Nanobody substitutions against the bacterial UPF0102 protein GH141_04730

This site on the bacterial UPF0102 protein GH141_04730 mixes charged side chains with nonpolar ones across a helix, a proline-rich loop and neighboring strands. A binder has to cover the nonpolar surface while finding partners for the polar groups it takes out of water. All structures and binding effects described here are computed, and none has been measured.

Target sequence: MNRKSLGRRGEEIAQRFLKKQGYRILARNFHTRWGELDIVAQDGAEVVFVEVKTRTSSDFVRPEEAVNFKKQDHLRKAAEIWLAKNYSLEPPPCRFDVVAVIIKKDNEPEIEHLRDAFQ

Starting nanobody: EVQLVESGGGLVQAGGSLRLSCAASGSTSGITRMGWYRQAPGKQRVVVASITSSGIAFYSNSVKGRFTISRDNAKNTVYLQMNSLKPEDTAVYYCWLLQNFRNKYWGQGTQVTVSS

Modelled complex:
Amino acid sequence: MNRKSLGRRGEEIAQRFLKKQGYRILARNFHTRWGELDIVAQDGAEVVFVEVKTRTSSDFVRPEEAVNFKKQDHLRKAAEIWLAKNYSLEPPPCRFDVVAVIIKKDNEPEIEHLRDAFQ
Amino acid sequence: EVQLVESGGGLVQAGGSLRLSCAASGSTSGITRMGWYRQAPGKQRVVVASITSSGIAFYSNSVKGRFTISRDNAKNTVYLQMNSLKPEDTAVYYCWLLQNFRNKYWGQGTQVTVSS
Repeated sequence: MNRKSLGRRGEEIAQRFLKKQGYRILARNFHTRWGELDIVAQDGAEVVFVEVKTRTSSDFVRPEEAVNFKKQDHLRKAAEIWLAKNYSLEPPPCRFDVVAVIIKKDNEPEIEHLRDAFQ
Repeated sequence: EVQLVESGGGLVQAGGSLRLSCAASGSTSGITRMGWYRQAPGKQRVVVASITSSGIAFYSNSVKGRFTISRDNAKNTVYLQMNSLKPEDTAVYYCWLLQNFRNKYWGQGTQVTVSS
């Protein structure tokens, strides 16, 4: 499975997981000049920007890697663009989450949801 | 904590202008959106303008074309230039900001009174 197919599969798994947790999906793959917001979801009164990390193995390194500072900065800028387009005068409270997905060959995917992964 | 201090309010005749300022102090990293509410006597508080960290401004219909919001990120200060003031603009004006997309702070407000 190539990296693009793996990533799209992981995003589908993450989206279904979030829906089961009661989130409403507002956007997927929102493109900006700073990069892409993988999933934008609503959790009650909060808007949640979700970065999806997908791996096919859990042997030595857990797939849940910290989002580096450069990526965090780009995600904050992308989030501001989404908010300006979708909420004009007063934006809702927001947070940034990571959903880590390990796709296993013979087992159900392993999912780890890090709430408030960075700010 | 973030503290916000408004200034520039006062009494002005209809058709006149005022410029409000609001400076943020304290732990000011991560400020994203800044803006202004107003609350007239007996009415609910309403947002009149806001501005993103990149300078994109939004206005309520009641002030669009008359008010201009701007900000100085180096000074963590937001401004509201109010032109063509009307008696219905009479209110307490509060500045507000969002820190880290979630934490909202606002000041104690400054009175604007527009007489005929």

Numbering runs sequentially along each chain and follows no antibody scheme. Every substitution is in the binder, and each mutant is made from and compared with the template, the best design so far.

The first mutant is R33N+F101L+R102L. In CDR1, binder Arg33 hydrogen-bonds to the backbone of target Ser88 and rests on Pro91. In CDR3, Phe101 lies among the target's Arg76, Ala79, Glu80, Leu83, Cys94 and Phe96, while binder Arg102 forms salt bridges with target Glu46 and Asp116. The mutant underperforms badly in silico and yields no reliable binding geometry, so the loss cannot be traced to one substitution.

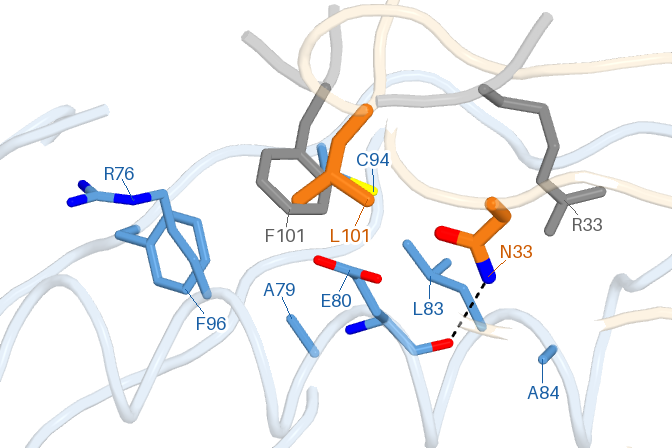
F101L and R33N near target Arg76, Glu80, Leu83 and Phe96, with old side chains gray, new ones orange and target residues blue. Each close-up shows one of several predicted models, with close polar atoms joined by dashes; a bond that most other predictions lack is treated as absent in the text.

L98Q changes a CDR3 leucine that leans on target Pro91. It outperforms the starting design in silico and becomes the template. Gln98 keeps that contact and hydrogen-bonds to the backbone of target Pro92, and binder Trp96 now meets Pro91 too. The likely advantage is an amide that can pair with a carbonyl, which leucine cannot do.

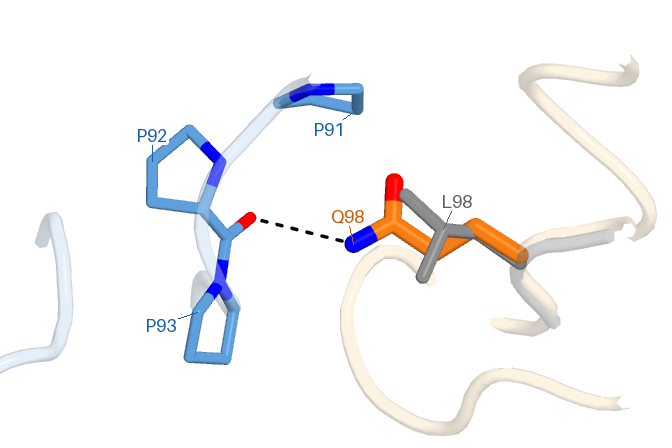
L98Q beside target Pro91, Pro92 and Pro93.

R33N+N103I+K104N alters binder Arg33 and two CDR3 residues. Asn103 has no persistent partner, whereas Lys104 bonds to the target's Glu90 carboxylate and Pro91 backbone. In silico, this mutant underperforms by a wide margin. Asn33 only grazes Pro91, neither Ile103 nor Asn104 settles against the target, and the Gln98 hydrogen bond disappears. A weakened hold on the proline-rich loop is a plausible cause.

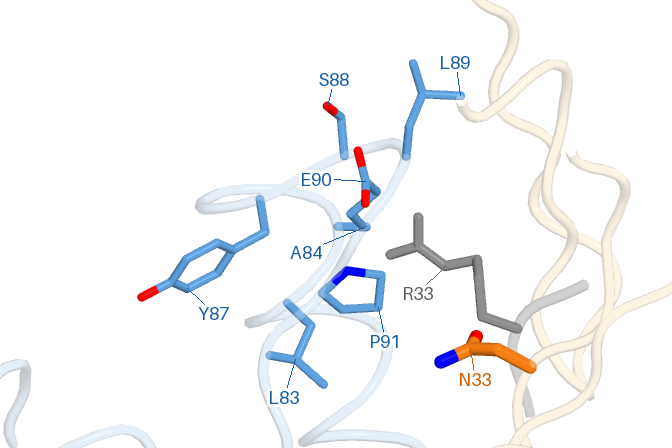
R33N against the target stretch from Leu83 to Pro91.

T52L+S53N+Y59M falls in CDR2. Thr52 brushes target Glu80 and Ala84, binder Ser53 hydrogen-bonds to target Glu80, and binder Tyr59 skims target Leu89. The combination strongly underperforms in silico. All three new residues make only glancing contact, and the loss of Ser53's hydrogen bonds may be part of the cost.

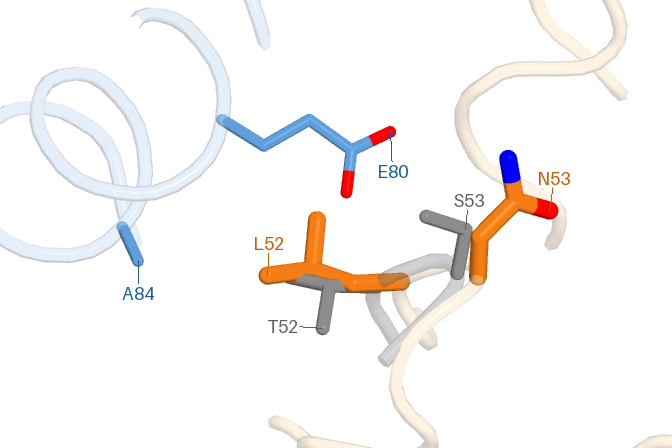
T52L and S53N next to target Glu80 and Ala84.

R33N alone replaces the arginine that reaches target Ser88 and Pro91. It underperforms the template heavily in silico. Asn33 hardly reaches Pro91, and the links from binder Gln98 to target Pro92 and from binder Lys104 to target Glu90 also go. With these neighbors, the shorter side chain seems unable to secure the loop.

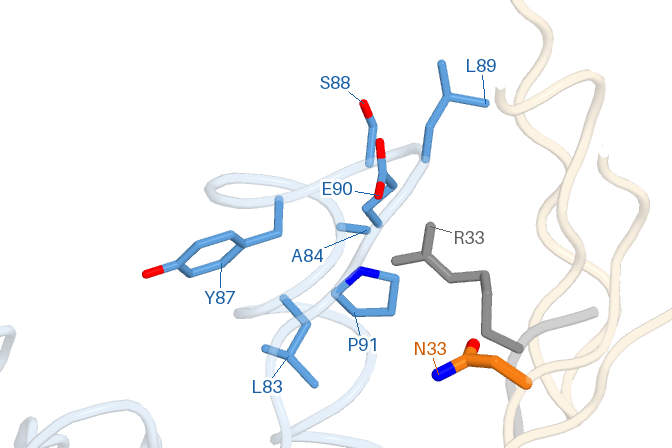
R33N with target Ser88, Leu89, Glu90 and Pro91.

N100D puts a charge on a CDR3 residue that touches target Gln119. The mutant is level with the template in silico and is not carried forward. Asp100 sits only loosely by target Cys94 and Gln119, which suggests a peripheral position.

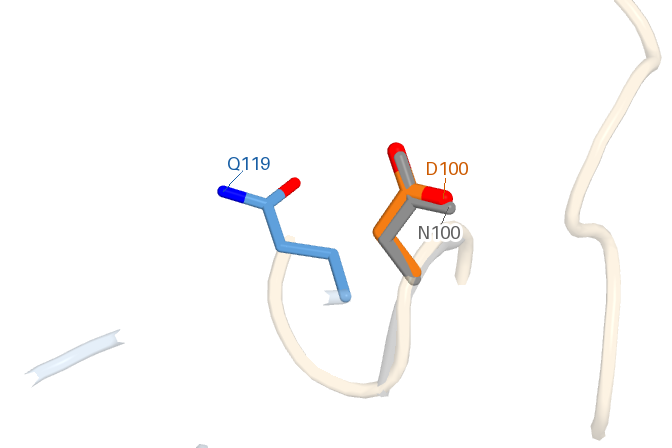
N100D near target Gln119.

F58H+Y59V+F101L replaces three aromatics: Phe58, which covers target Ala84, Ser88 and Leu89; the lightly engaged Tyr59; and Phe101, between the target's helix and strand. The mutant underperforms severely in silico. His58 hydrogen-bonds to the backbone of target Ser88, and Val59 remains marginal. Leu101 keeps only target Leu83 and Phe96 and loses the backbone bond to Cys94. An underfilled pocket is a reasonable suspect, though it is not isolated here.

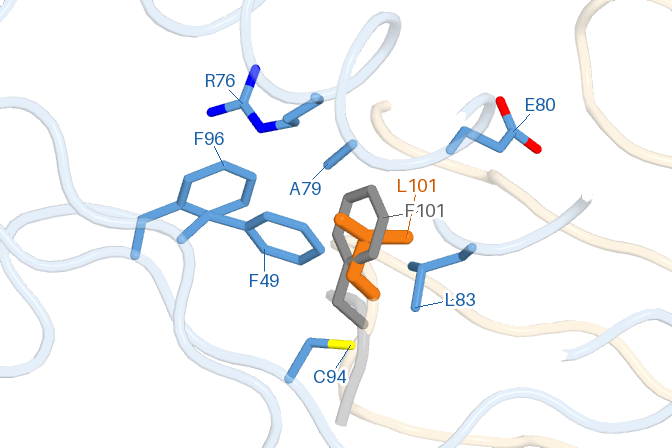
F101L among target Phe49, Arg76, Leu83, Cys94 and Phe96.

R102G removes the side chain that pairs with target Glu46 and Asp116 and lies close to the like-charged Arg95. It underperforms in silico. Gly102 merely brushes target Pro93 and Cys94. The salt bridges appear to be worth more than any relief from repulsion, and glycine may also loosen CDR3.

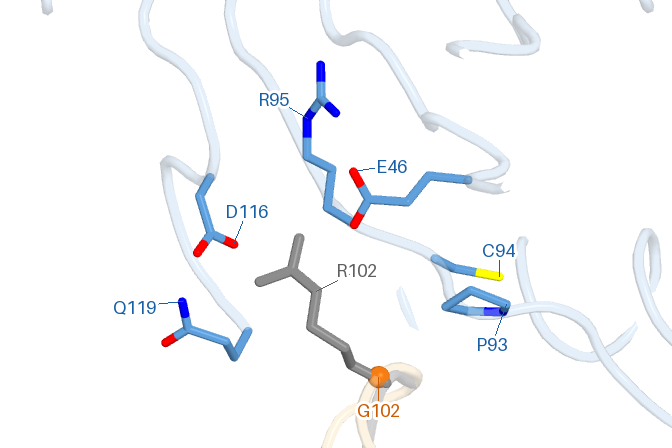
R102G near target Glu46, Arg95 and Asp116.

F58H by itself changes the ring lying over target Ala84, Ser88 and Leu89. In silico it performs about as well as the template, which stays. His58 gives up Leu89 but hydrogen-bonds to the backbones of Ala84 and Ser88, apparently an even trade. The earlier loss with F58H+Y59V+F101L therefore probably involves its other substitutions.

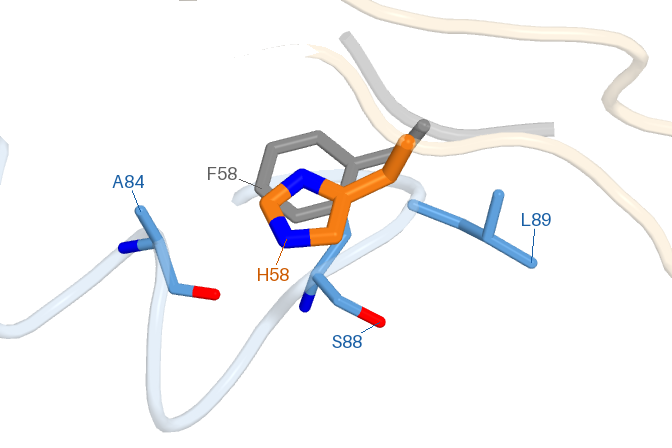
F58H beside target Ala84, Ser88 and Leu89.

R33Q+F58Y+N100D changes the binder's contacts with target Ser88 and Pro91, with Ala84 through Leu89, and with Gln119, respectively. It underperforms in silico, and the gap is large. Gln33 keeps Pro91 but lacks the Ser88 hydrogen bond, Tyr58 retains only Ser88, and Asp100 stays marginal. Binder Tyr37 and Ser50 also lose their bonds to target Glu90 and Leu89, again pointing to a looser grip on the loop.

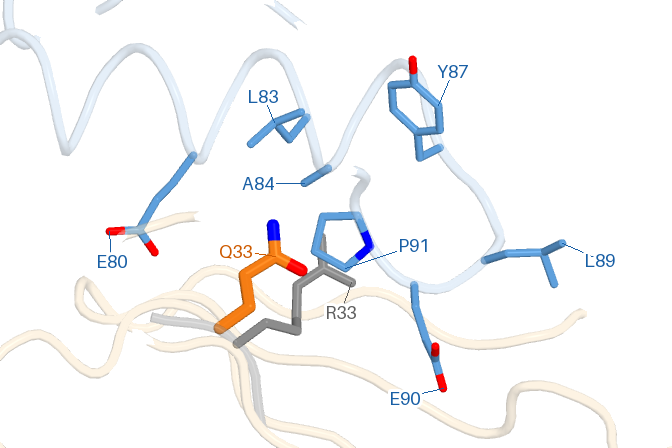
R33Q with target Ala84, Tyr87, Leu89 and Pro91.

T52L alone enlarges the threonine that lightly meets target Glu80 and Ala84. The result underperforms sharply in silico. Leu52 presses against Glu80, while binder Ser53 loses its backbone hydrogen bond to that residue and binder Lys104 loses its salt bridge to target Glu90. The extra bulk probably disturbs how CDR2 sits on the helix.

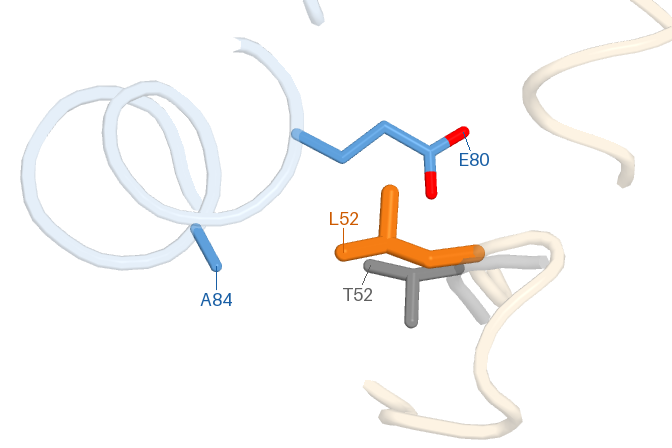
T52L facing target Glu80 and Ala84.

R33N+F58Y+Q98E alters the two binder residues flanking target Ser88, along with the glutamine bonded to the backbone of target Pro92. This mutant greatly underperforms in silico, with no dependable placement on the target. R33N is already costly on this template, and a charged glutamate cannot donate a hydrogen bond to a carbonyl, so either could contribute.

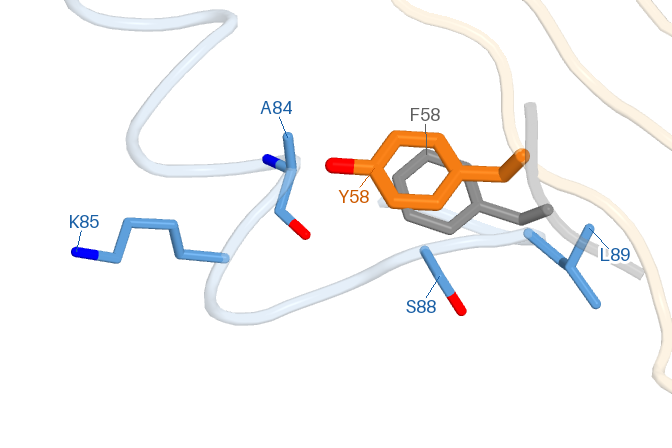
F58Y near target Ala84, Lys85, Ser88 and Leu89.

T52M+F58N+F101Y changes Thr52 beside the target helix, Phe58 over target Ala84, Ser88 and Leu89, and Phe101 in its pocket. In silico it underperforms the template by far. Met52 spreads over target Glu80, Leu83 and Ala84, and binder Ser53 again loses its backbone bond. Asn58 holds only target Ser88. Tyr101 keeps target Cys94 and Phe96 but loses the helix. Crowding at position 52 would fit T52L, although the new hydroxyl may also suit the pocket poorly.

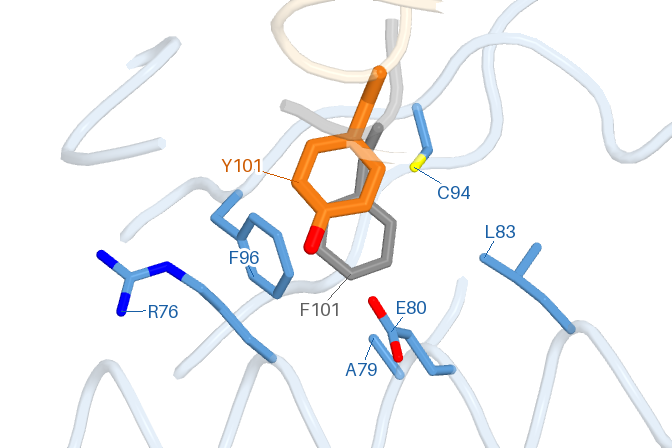
F101Y among target Arg76, Glu80, Leu83, Cys94 and Phe96.

F58V+Y59L+R102M puts aliphatic side chains in place of the two CDR2 rings near target Leu89 and the arginine paired with target Glu46 and Asp116. The mutant underperforms substantially in silico. Val58 loses target Ala84, Leu59 remains peripheral, and Met102 lies against target Pro93 and Cys94. As with glycine, the missing salt bridges probably account for some of the loss.

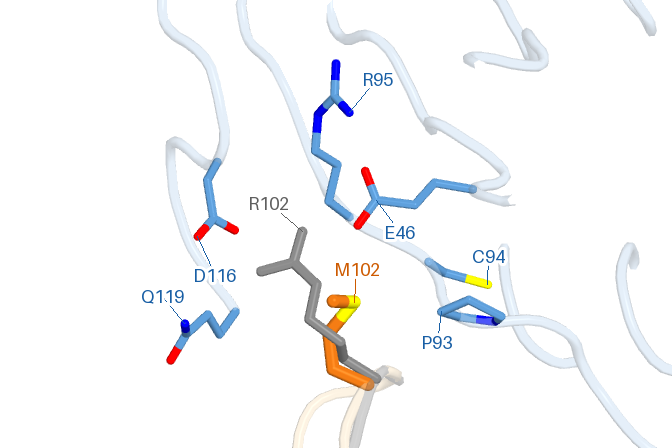
R102M near target Glu46, Pro93, Cys94 and Asp116.

R33N+N100D+K104N replaces Arg33, at target Ser88 and Pro91; Asn100, at target Gln119; and Lys104, at target Glu90 and Pro91. It outperforms the template in silico and takes its place. The binder shifts, and Asn33 now contacts target Glu80 and hydrogen-bonds to its backbone. Asn104 bonds to target Glu90 and the Pro91 backbone, binder Tyr37 switches to the backbone of target Leu89, and Asp100 has no lasting partner. R33N alone is harmful, N100D alone is neutral and R33N+N103I+K104N does poorly, so the gain seems to belong to this combination and its new seating.

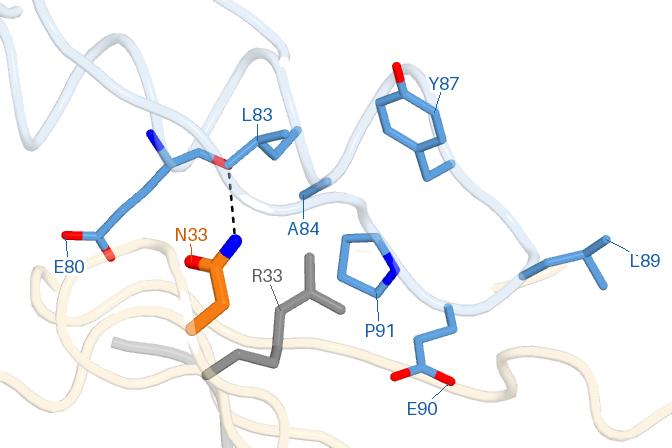
R33N with target Glu80, Leu83, Ala84 and Pro91.

N33D+F58R+R102L acts on the new template, where Asn33 meets target Glu80, Phe58 covers target Ile81, Ala84 and Lys85, and Arg102 retains its salt bridges. It underperforms drastically in silico. The binder adopts a different pose, with Asp33 at target Arg55, Arg58 at target Ser58 through Phe60, and Leu102 at target Val67 and Phe118. Placing like charges near Glu80 and Lys85 while removing the salt bridges plausibly makes the original site unfavorable.

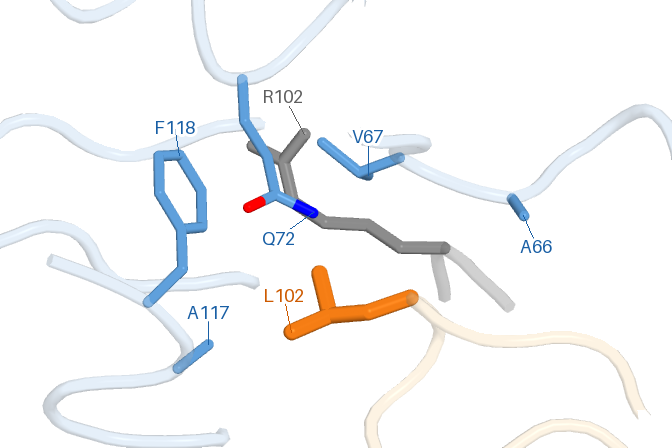
R102L, with the old binder laid onto the new pose, near target Val67, Gln72 and Phe118.

N104E replaces the amide bonded to target Glu90 and the Pro91 backbone. In silico, the mutant underperforms by a large amount. Glu104 finds no stable contact, the binder shifts, and its Asn33 leaves target Glu80. Repulsion from Glu90 is the likely reason, together with the loss of a hydrogen-bond donor, which lysine and asparagine both provide.

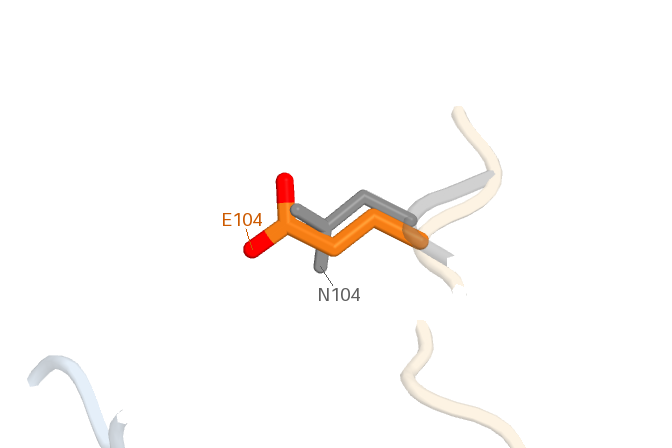
N104E, with the old binder laid onto the new pose and no target residue close enough to be drawn.

S53R changes the serine whose side chain and backbone engage target Glu80. It underperforms the template in silico. Arg53 keeps the backbone bond and forms a salt bridge with Glu80, so the contacts do not explain the decline. Immobilizing and desolvating a long charged side chain may cost more than the pairing returns.

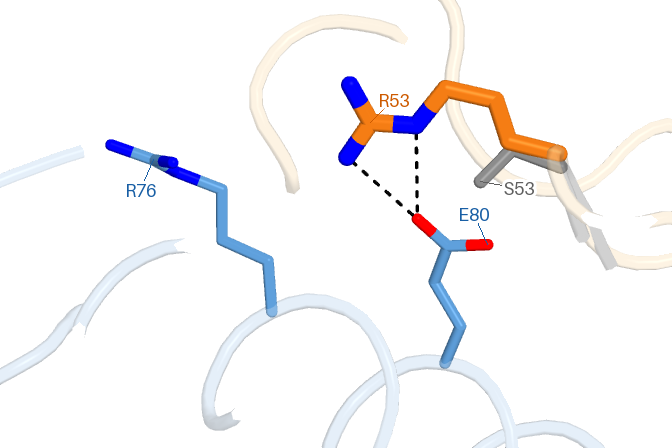
S53R beside target Arg76 and Glu80.

F101I replaces the ring enclosed by target Arg76, Ala79, Glu80, Leu83 and Phe96, on a residue whose backbone bonds to target Cys94. It underperforms steeply in silico. Ile101 touches target Phe49, Leu83 and Phe96 but loses the rest of the helix and the Cys94 bond. Binder Gln98 and Arg102 also lose target Pro92 and Glu46, respectively. Phenylalanine's shape seems to both fill the pocket and align CDR3.

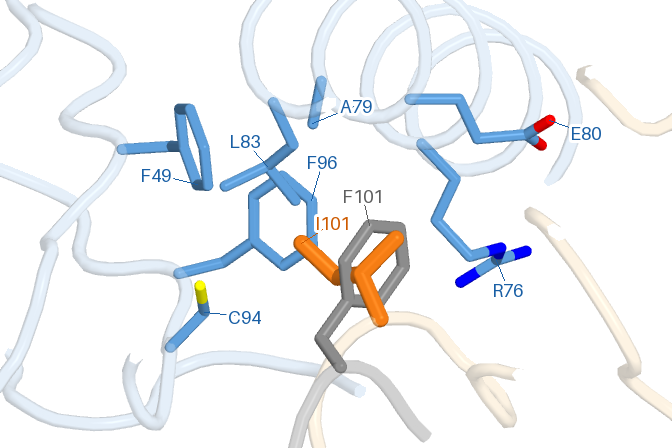
F101I among target Phe49, Arg76, Leu83, Cys94 and Phe96.

The best design carries R33N+L98Q+N100D+K104N. It far outperforms the starting nanobody in silico, and its interface is predicted with confidence.

Final nanobody: EVQLVESGGGLVQAGGSLRLSCAASGSTSGITNMGWYRQAPGKQRVVVASITSSGIAFYSNSVKGRFTISRDNAKNTVYLQMNSLKPEDTAVYYCWLQQDFRNNYWGQGTQVTVSS

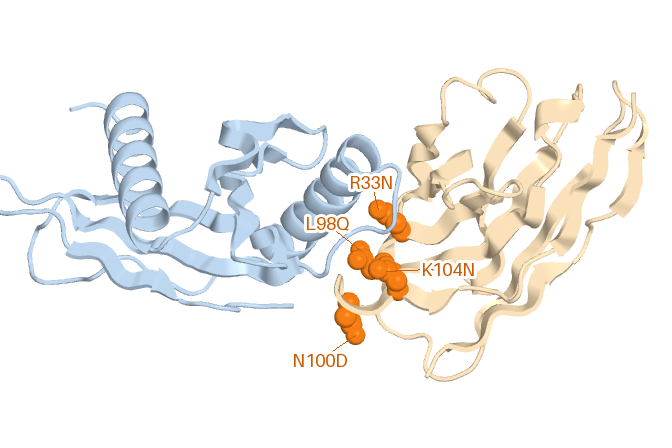
The whole final complex, with the target pale blue, the binder pale orange and side chains that differ from the start as orange spheres.

For this target, the predictions favor a CDR3 with phenylalanine at 101, between the target's helix and Phe96 and backbone-bonded to Cys94, followed by arginine at 102 to pair with target Glu46 and Asp116. Along the proline-rich loop they favor hydrogen-bond donors, with binder Gln98 at the backbone of target Pro92 and binder Asn104 at target Glu90 and Pro91.

Around target Glu80, they favor the binder's compact, polar Thr52 and Ser53. Asparagine at binder position 33 is favored only alongside Asp100 and Asn104; in the original pose, arginine does better. Binder Phe58 covers the helix, with histidine tolerated in that earlier pose.

The predictions argue against bulk at binder position 52, arginine at 53, an aliphatic side chain at 101, loss of the charge at 102 and an acid at 104. They also caution that an added salt bridge need not help, and that a substitution's value can change when the binder shifts.